User: A phenylalanine flanked in sequence by two tyrosines is the landmark of this site, on the TipAS antibiotic-recognition domain-containing protein from Terrisporobacter petrolearius. The binder is an antibody Fv, numbered sequentially along each chain.

Target: MLEECNSIFQELTDNMGSGAESQVIQELLIKWHQSLQYFYEPSLEVLRGLGKIYSYDPEFRKVFEAIDPELPNFPQSSINCYVDELEMRWLESQYEVLQE

Starting Fv: VH: EVQLVESGAEVKKPGASVKVSCKASGYTSSIGIMHWVRQAPGQRLEWMGWIFFYIGDAKYSQKFQDRVTITRDTSASTAYMELSSLRSEDTAIYYCARNLEPENLFSPFIYLPVLAYWGQGTLVTVSS VL: QSALTQPASVSGSPGQSITISCTGTSSGVGDLKFVSWFQQHPGKAPKLMLYDVSKRPSGVSSRFSGSKSGNTASLTISGLQAEDEADYYCSSLAKGSQIVFGGGTKLTVL

In silico complex, binder last:
């Protein structure tokens, strides 16, 4: 289980060139989110916070800068896109309930 | 070298509260989970809760959730555990513990509940 | 009622190997997630010996090894030494993202 989660992170870095909003990245983030749920159910704020840490913590940032120095904020950008979609789906489900 | 230094021993009366601090140093990254674990004399270890240090989100043991509050001050690199409505059975050594320092940055699970580094322990005595 | 069951004590002679078991009950730890092992000498804080069943943190001797089969995790100490005499605790994740510890095993080196 832990080794499978490590491979998700490696696949994210291998596919950075597809872009933060790409389907391949967003599908990998679904798997990443599910892997955290094995240990802990993170709030959407925690997910955004992890994205910020991955992009701005010096040790994580060095990894992404070594892959592409023009995309140092890729982890934050991709996770925020993912969380924005989850929030939108939640809002849509609330509006459907209220309109009945 | 990762170090966790806890505040000094406390003597409290039943019904009071205690707040134990844990100052962290020697980390190479900001991602971390600080746990609080206690051990009454001759008893097993009991997990009380944890906090994502940078983010501030906390999770509590079901046993302690009504009486424990875990907080942190990121500028001081310090976490706090406050236990209220103290009873004599709360007499214990209170430890802080932190997840493993990330030698493998590609393993996000290494930041989640690994109690790799421990404080020296804070004895809290509750007596009348 | 402990969610993780360990033998109260085990003993062995210097140079022998011993195994300490940690068994999850059906009360929320049945599949033993993220098992860790801790060594505690008297008056000292616990020390992490193994995490995620079998992984050793830096600085822990290879004499310490771990395994899991079904709902039972095992800590094996080979080449027993006097300083291995201590209390040993297992831990696991439980339902509701709770962390639970076993009752501890006192290892005596005779």
């Amino acid at each position: 289980m832990l080794e499978e989660c490590n491979s998700i992170f490696q696949e994210l870095t291998d596919n950075m060139g597809s872009g933060a909003e790409s389907q391949v990245i967003q599908e990998l983030l679904i798997k990443w989110h599910q892997s955290l749920q094995y240990f802990y159910e993170p709030s959407l704020e925690v997910l955004r916070g992890l994205g910020k840490i991955y992009s701005y913590d010096p040790e994580f940032r060095k990894v992404f800068e070594a892959i592409d120095p023009e995309l140092p904020n890729f982890p934050q950008s991709s996770i925020n896109c993912y969380v924005d979609e989850l929030e939108m789906r939640w809002l849509e489900s609330q509006y459907e309930v209220l309109q009945e | 070298e990762v170090q966790l230094v806890e505040s000094g021993a406390e003597v409290k009366k039943p019904g009071a509260s205690v707040k134990v601090s844990c100052k962290a140093s020697g980390y190479t990254s900001s991602i971390g989970i600080m746990h609080w674990v206690r051990q009454a004399p001759g008893q097993r270890l009991e997990w009380m809760g944890w906090i994502f240090f940078y983010i501030g989100d906390a999770k509590y043991s079901q046993k302690f959730q009504d009486r424990v509050t875990i907080t942190r001050d990121t500028s001081a690199s310090t976490a706090y555990m406050e236990l209220s409505s103290l009873r004599s059975e709360d007499t214990a050594i209170y430890y802080c513990a932190r997840n493993l320092e990330p030698e493998n940055l590609f393993s996000p699970f290494i930041y989640l509940p690994v109690l790799a580094y421990w404080g020296q322990g804070t004895l809290v005595t509750v007596s009348s | 009622q402990s969610a993780l069951t360990q033998p109260a004590s085990v003993s062995g002679s210097p140079g022998q190997s011993i195994t300490i078991s940690c068994t999850g009950t059906s009360s929320g730890v049945g599949d033993l997630k993220f098992v860790s092992w801790f060594q505690q000498h008297p008056g000292k804080a616990p020390k992490l010996m193994l995490y995620d069943v079998s992984k050793r943190p830096s600085g822990v001797s290879s004499r310490f090894s771990g395994s899991k089969s079904g709902n039972t995790a095992s800590l094996t100490i080979s080449g027993l030494q006097a300083e291995d005499e201590a209390d040993y605790y297992c831990s696991s994740l439980a339902k509701g993202s709770q962390i639970v510890f076993g009752g501890g095993t006192k290892l005596t080196v005779l």

How should I read the results?

Advisor: Every structure and every verdict on binding is computed, not measured. Each mutant is built from and compared with the incumbent, the best design so far.

User: Heavy Ile31 rests against target Ile53 and Phe60. What does I31T do?

Advisor: It is predicted to be harmless. Threonine keeps Phe60 but loses Ile53, a contact that seems dispensable here. The starting design stays.

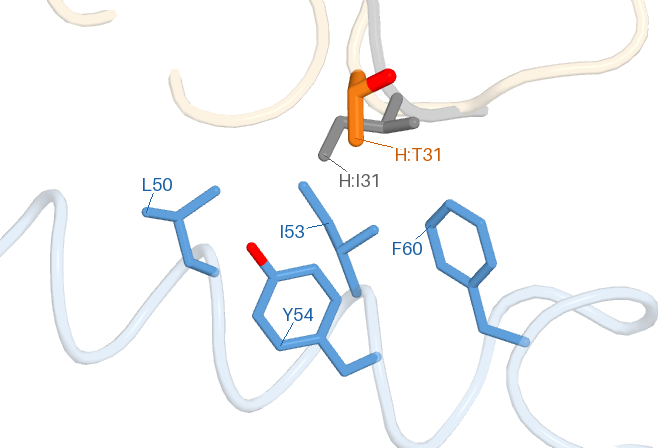
Heavy I31T near target Ile53 and Phe60, with the old side chain gray, the new one orange and target residues blue. Each close-up shows one of several predicted models, with close polar atoms joined by dashes; some don't hold up in repeat predictions, and the text doesn't count them.

User: And heavy I31V, beside the same pair?

Advisor: The predicted effect is neutral. Valine reaches both residues, so isoleucine's extra carbon apparently adds little.

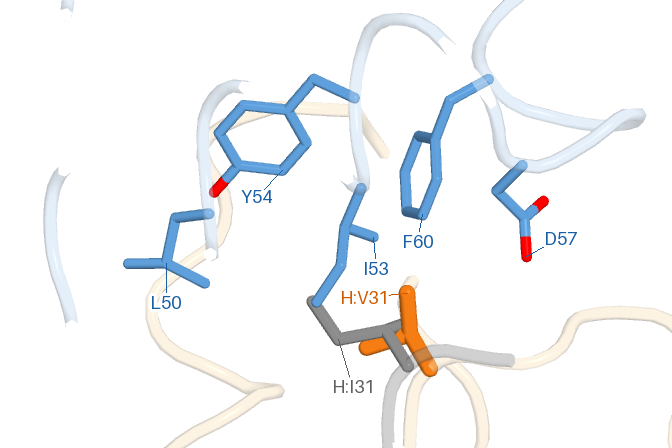
Heavy I31V near target Ile53 and Phe60.

User: Light Asp52 grazes target Leu2. What about D52M?

Advisor: That is expected to reduce affinity. The mutant cannot be placed reliably on the target, and so faint an original contact does not explain why.

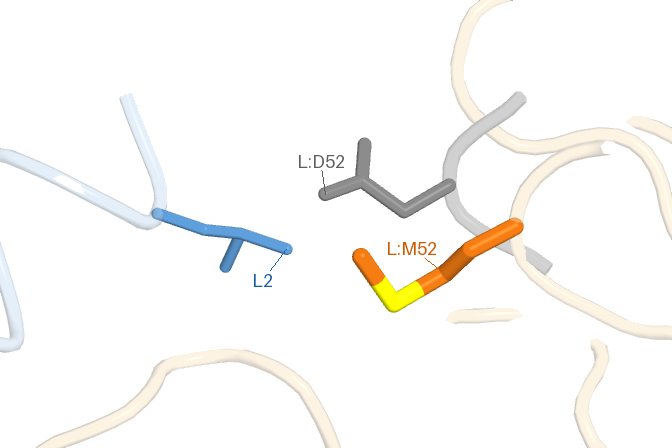
Light D52M near target Leu2.

User: Light Gly30 makes no lasting target contact. Does G30R matter?

Advisor: Predicted affinity is about the same. Arginine finds no partner either, probably because the position is too far away.

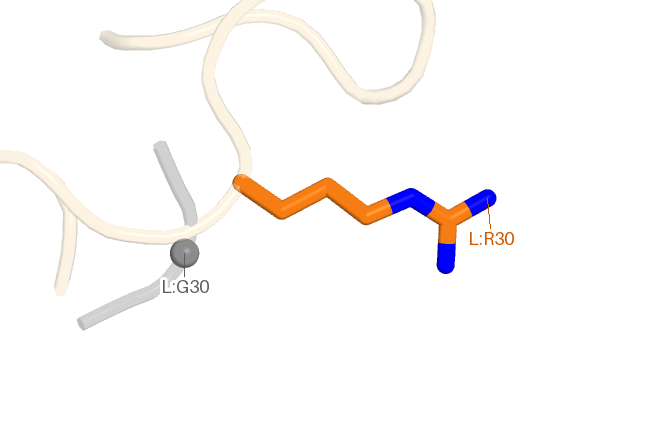
Light G30R, with no target residue close enough to draw.

User: Heavy Tyr54 leans on target Ile53, and light Ser97 hydrogen-bonds to the target's Phe39 backbone. What of heavy Y54G with light S97G?

Advisor: The pair is predicted to be harmless. Heavy Gly54 loses contact and light Gly97 only brushes Phe39, suggesting that neither original side chain is essential here.

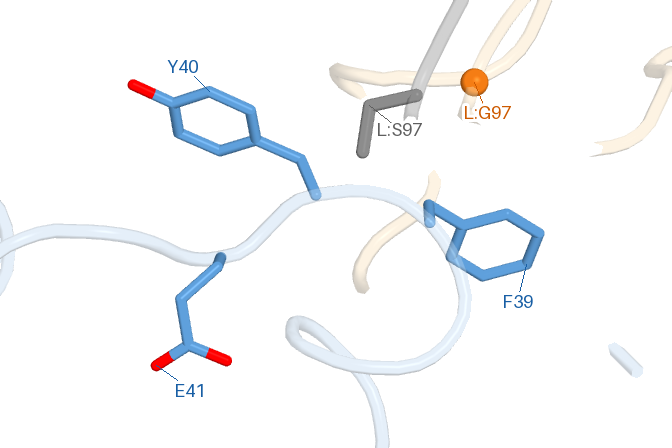
Light S97G near target Phe39 and Tyr40.

User: Next come heavy T28D, I55V and F106W. Thr28 skims target Glu59, Ile55 covers target Val46, Gly49, Leu50 and Ile53, and Phe106 meets target Phe9 and Val63.

Advisor: The predicted effect is negative, and the binding geometry becomes uncertain. Aspartate might repel Glu59, valine might cover less hydrophobic surface, or tryptophan might be too bulky; the three cannot be separated.

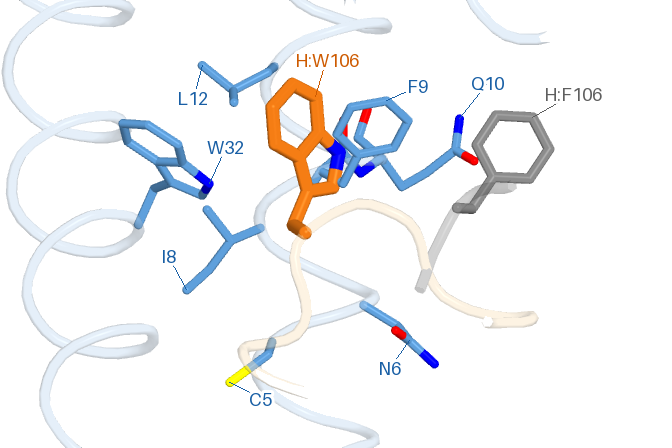
Heavy F106W, overlaid on the incumbent's pose, near target Phe9, Leu12 and Trp32.

User: Heavy Ser107 lightly touches target Leu2 and Asn6. How does S107N fare?

Advisor: It is expected to enhance affinity, and becomes the incumbent. The pose shifts, setting Asn107 against target Cys5, Leu36 and Phe39, with hydrogen bonds to Ser35's side chain and backbone. Heavy Phe106 gains a backbone hydrogen bond to target Tyr54, heavy Pro108 reaches target Leu50, and heavy Phe109 reaches target Tyr40. The longer amide probably helps reseat the whole CDR-H3 loop.

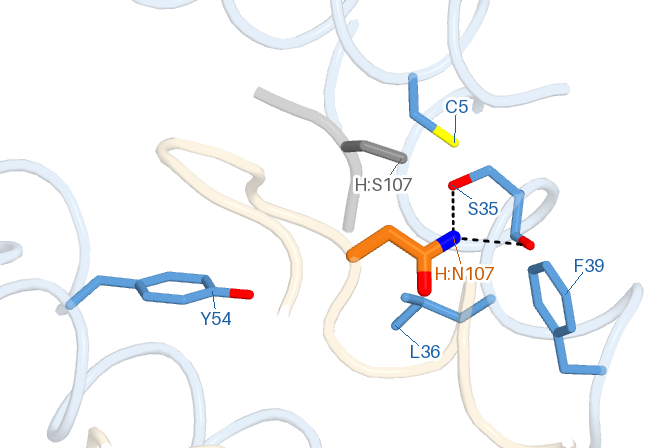
Heavy S107N, with the old binder overlaid on the new pose, near target Cys5, Ser35, Leu36 and Phe39.

User: What about heavy Y54R and F109L with light F34Y? Heavy Tyr54 contacts target Ile53, heavy Phe109 target Leu36, Phe39 and Tyr40, and light Phe34 target Tyr38 and Phe39.

Advisor: Together they are predicted to be harmful. Arg54 forms a salt bridge with target Asp57, but Leu109 keeps only Leu36, Tyr34 keeps only Tyr38, and heavy Asn107 loses its bond to the Ser35 backbone. Lost packing around Phe39 plausibly outweighs the new charge pair.

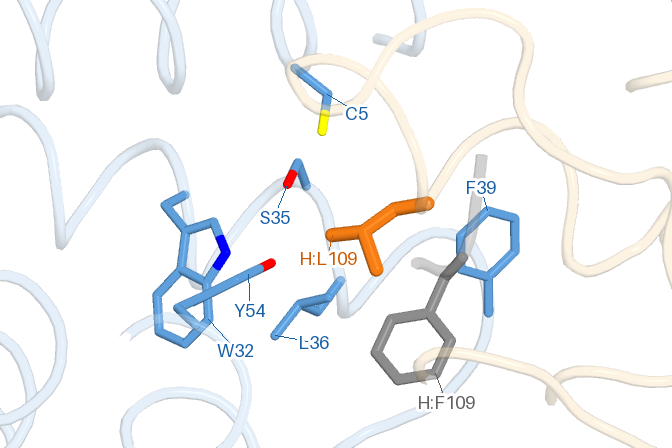
Heavy F109L, with the old binder overlaid on the new pose, near target Leu36 and Phe39.

User: Now heavy S30D, D57N and L105M. Ser30 hydrogen-bonds to target Asp57, the heavy chain's own Asp57 lies against target Val46, and Leu105 grazes target Tyr54 and Phe60.

Advisor: This mutant is expected to reduce affinity sharply, and no dependable pose emerges. Repulsion between the new Asp30 and target Asp57 is one possible cause, though untested alone.

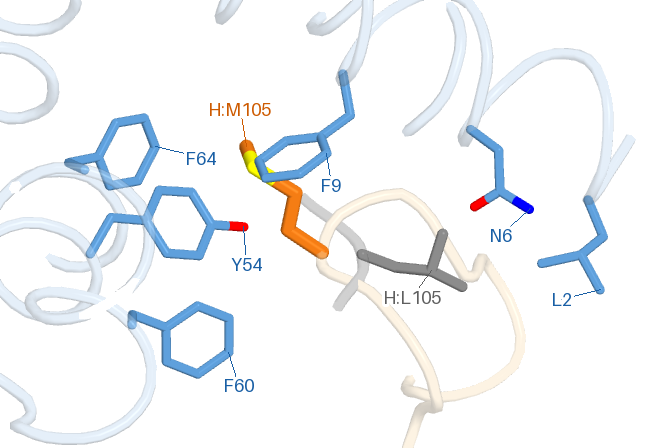
Heavy L105M, overlaid on the incumbent's pose, near target Tyr54 and Phe60.

User: Heavy Ile55 sits on target Val46, Gly49 and Ile53, while light Ser97 bonds to the target's Phe39 backbone. What of heavy I55Q with light S97W?

Advisor: The predicted effect is strongly negative, with no trustworthy placement. Polar glutamine may suit that hydrophobic patch poorly, or tryptophan may crowd a spot where serine and glycine fit.

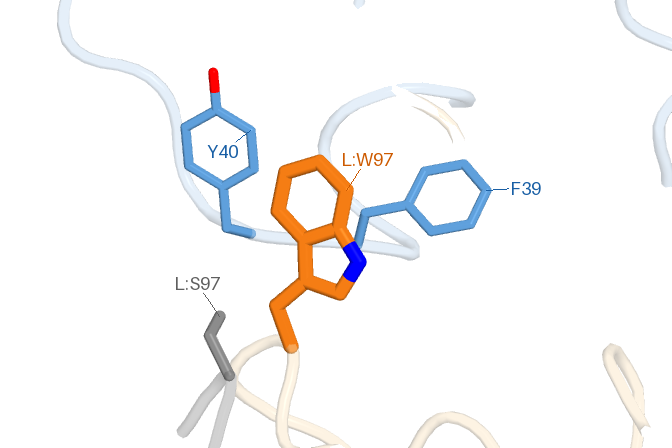
Light S97W near target Phe39 and Tyr40.

User: Consider heavy F106L and F109S with light K33V. Phe106 nestles among target Phe9, Leu12, Trp32, Tyr54 and Phe64, its backbone bonding to Trp32 and Tyr54. Phe109 meets target Leu36, Phe39 and Tyr40, and Lys33 target Tyr38.

Advisor: The combination is predicted to be harmful. In a shifted pose, Leu106 touches Phe9, Val63 and Phe64 without those bonds, Ser109 makes only glancing contacts, and Val33 retains Tyr38. Heavy Asn107 also lets go of target Ser35. The smaller side chains probably underfill this aromatic surface.

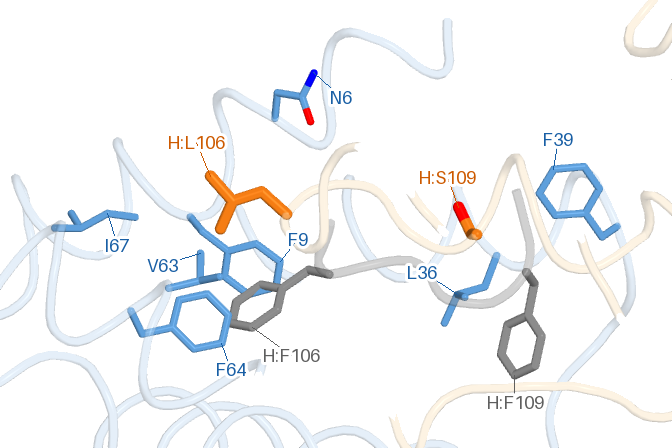
Heavy F106L and F109S, with the old binder overlaid on the new pose, near target Phe9, Leu36, Phe39 and Phe64.

User: Heavy Ile31 contacts target Ile53 and Phe60, and heavy Leu105 skims target Tyr54 and Phe60. What do I31L and L105Q do?

Advisor: Little change in affinity is expected. Neither new residue holds a contact, but the pose shifts, bringing heavy Pro108 to target Phe9 and heavy Phe109 to target Leu12. Such gains may offset the losses.

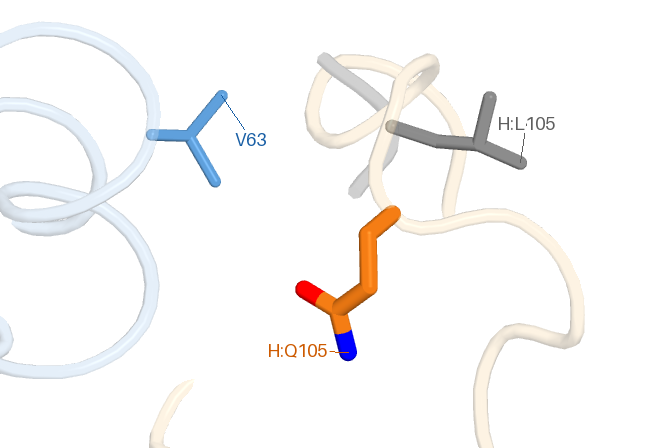
Heavy L105Q, with the old binder overlaid on the new pose, near target Val63.

User: Heavy Trp50 lies against target Tyr40. And W50F?

Advisor: It is predicted to be harmless, so the incumbent stands. Phenylalanine keeps Tyr40, suggesting that a smaller ring suffices. Heavy Asn107 loses a hydrogen bond to target Ser35 at no evident net cost.

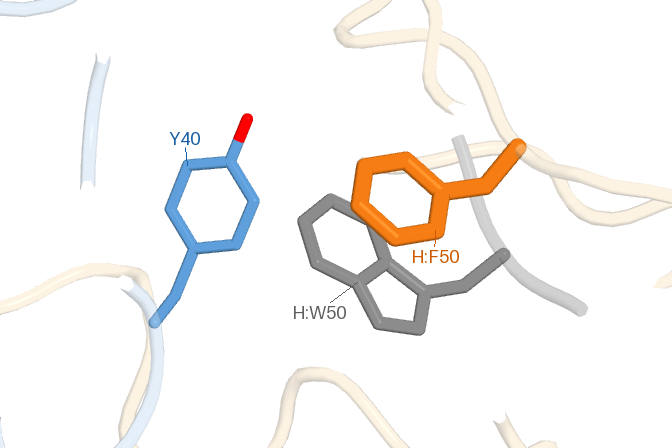
Heavy W50F beside target Tyr40.

User: Heavy Phe52 touches target Val46 and Leu50, and heavy Asp57 touches Val46. How about F52L with D57E?

Advisor: The predicted effect is positive, and both substitutions join the incumbent. Leu52 keeps only Val46, while Glu57 keeps Val46 and adds hydrogen bonds to target Tyr40 and Ser43. Glutamate's longer reach toward those hydroxyls is a plausible reason, although neither substitution is tested alone.

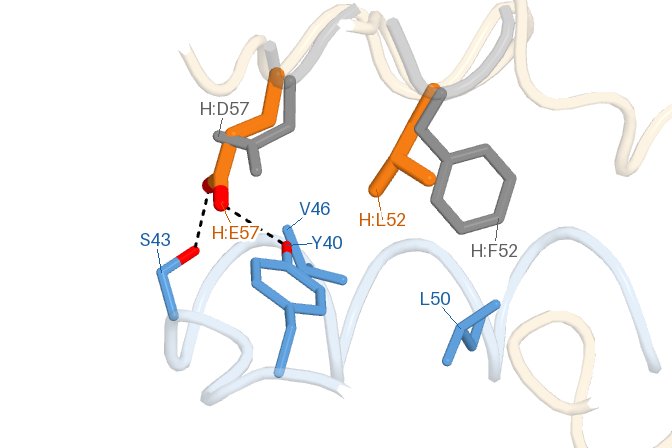
Heavy D57E and F52L near target Tyr40, Ser43, Val46 and Leu50.

User: Next are heavy T28I and L105P with light S97G. Thr28 brushes target Glu59, Leu105 rests on target Phe60, and Ser97 bonds to the target's Phe39 backbone.

Advisor: They are expected to reduce affinity. Pro105 meets target Phe9, Tyr54, Phe60 and Phe64, but Ile28 is out of contact and Gly97 loses the bond. The pose shifts, and heavy Glu103, Asn104 and Asn107 give up contacts with target Leu2 or Cys5. No single cause stands out.

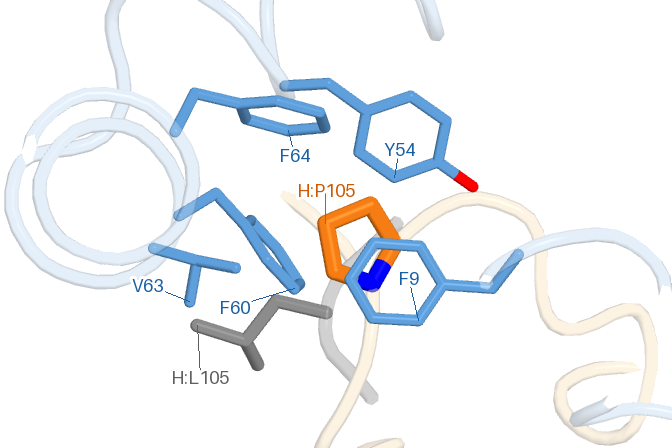
Heavy L105P, with the old binder overlaid on the new pose, near target Phe9, Tyr54, Phe60 and Phe64.

User: Heavy Ser30 hydrogen-bonds to target Asp57, and heavy Ile110 contacts target Leu2, Cys5 and Phe39. What about S30W with I110S?

Advisor: This pair is predicted to be harmful. Trp30 lies across target Ile53, Tyr56 and Asp57 without the hydrogen bond, Ser110 only skims Phe39, and heavy Asn107 loses a bond to target Ser35. The added ring apparently cannot make up for these losses.

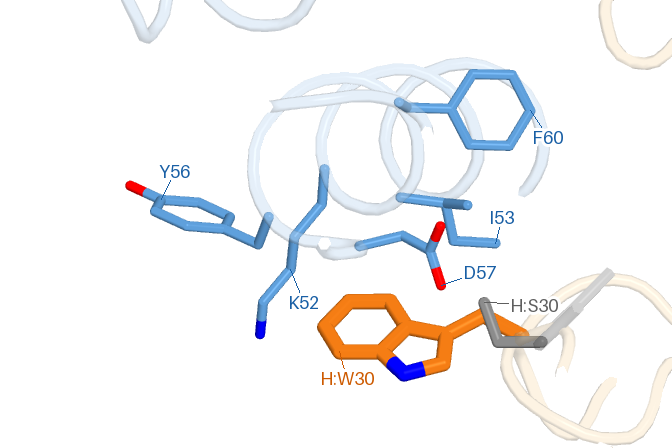
Heavy S30W near target Ile53, Tyr56 and Asp57.

User: And heavy L105P, I110S and P113H? Leu105 touches target Phe60, Ile110 target Leu2, Cys5 and Phe39, and Pro113 nothing consistently.

Advisor: The trio is expected to enhance affinity and becomes the incumbent. Pro105 keeps Phe60 and makes a backbone hydrogen bond to target Tyr54, Ser110 sits against Phe39, and His113 stays out of contact. Heavy Phe106, Phe109 and Leu112 gain target Phe64, Pro42 and Phe39, respectively. L105P and I110S each appear in losing mutants too, so the benefit probably depends on context, perhaps on loop shape as one proline leaves and another arrives.

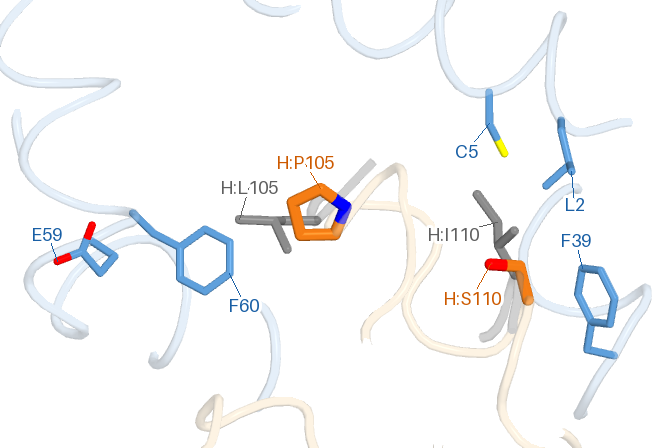
Heavy I110S and L105P near target Leu2, Cys5, Phe39 and Phe60.

User: What of heavy F106T with F109V? Phe106 contacts target Phe9, Tyr54 and Phe64, with a backbone bond to Trp32, while Phe109 covers target Leu36, Phe39, Tyr40 and Pro42.

Advisor: A large negative effect is predicted, and the complex cannot be modelled with confidence. Short, branched side chains probably cannot fill the space the rings occupy.

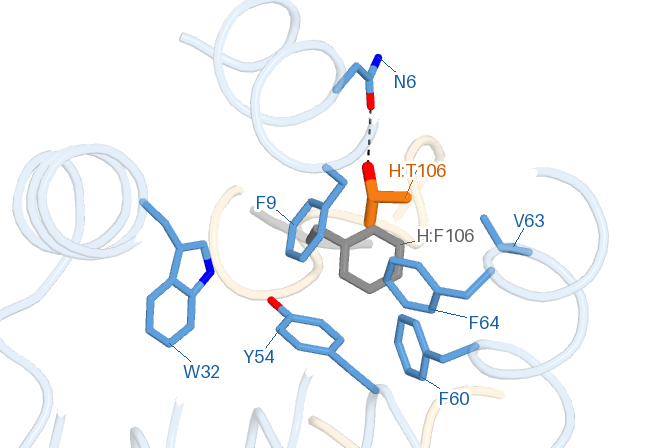
Heavy F106T near target Phe9, Trp32, Tyr54 and Phe64.

User: Which design comes out best overall?

Advisor: The one carrying heavy F52L, D57E, L105P, S107N, I110S and P113H. It is expected to enhance affinity greatly over the start, though its modelled interface is only moderately confident.

Final Fv: VH: EVQLVESGAEVKKPGASVKVSCKASGYTSSIGIMHWVRQAPGQRLEWMGWILFYIGEAKYSQKFQDRVTITRDTSASTAYMELSSLRSEDTAIYYCARNLEPENPFNPFSYLHVLAYWGQGTLVTVSS VL: QSALTQPASVSGSPGQSITISCTGTSSGVGDLKFVSWFQQHPGKAPKLMLYDVSKRPSGVSSRFSGSKSGNTASLTISGLQAEDEADYYCSSLAKGSQIVFGGGTKLTVL

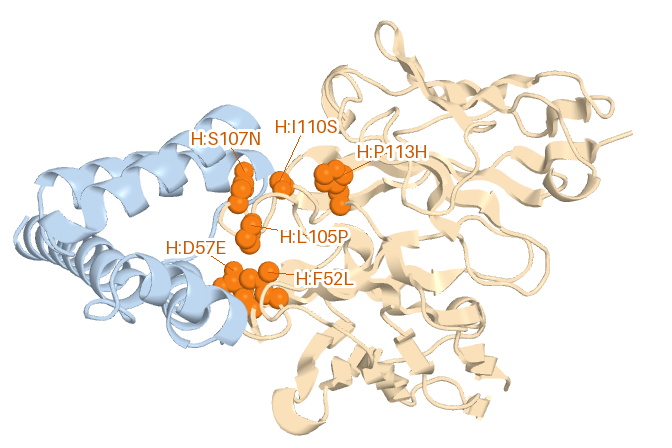
The final complex, with the target pale blue, the binder pale orange and side chains that differ from the start as orange spheres.

User: So what does this target want from a binder?

Advisor: The predictions favor aromatic rings at heavy 106, against target Phe9, Tyr54 and Phe64, and at heavy 109, against target Leu36, Phe39 and Tyr40. They also favor isoleucine at heavy 55, over the target's Val46 to Ile53 stretch. Every mutant replacing one of these fares worse, though always with other substitutions present.

Asparagine at heavy 107 is the only gain isolated to one substitution. It may act through loop seating, since its bonds to target Ser35 are absent from the final model. Among other polar contacts, the predictions favor glutamate at heavy 57, tested with Leu52, reaching target Tyr40 and Ser43, and serine at heavy 30, facing target Asp57. Pro105, Ser110 and His113 in the heavy chain are favored as a set.

Heavy 31, 50 and 54 and light 30 appear tolerant. The predictions argue against light D52M and, more tentatively, against shrinking the CDR-H3 phenylalanines, polarity at heavy 55, acid or bulk at heavy 30, and bulk at light 97.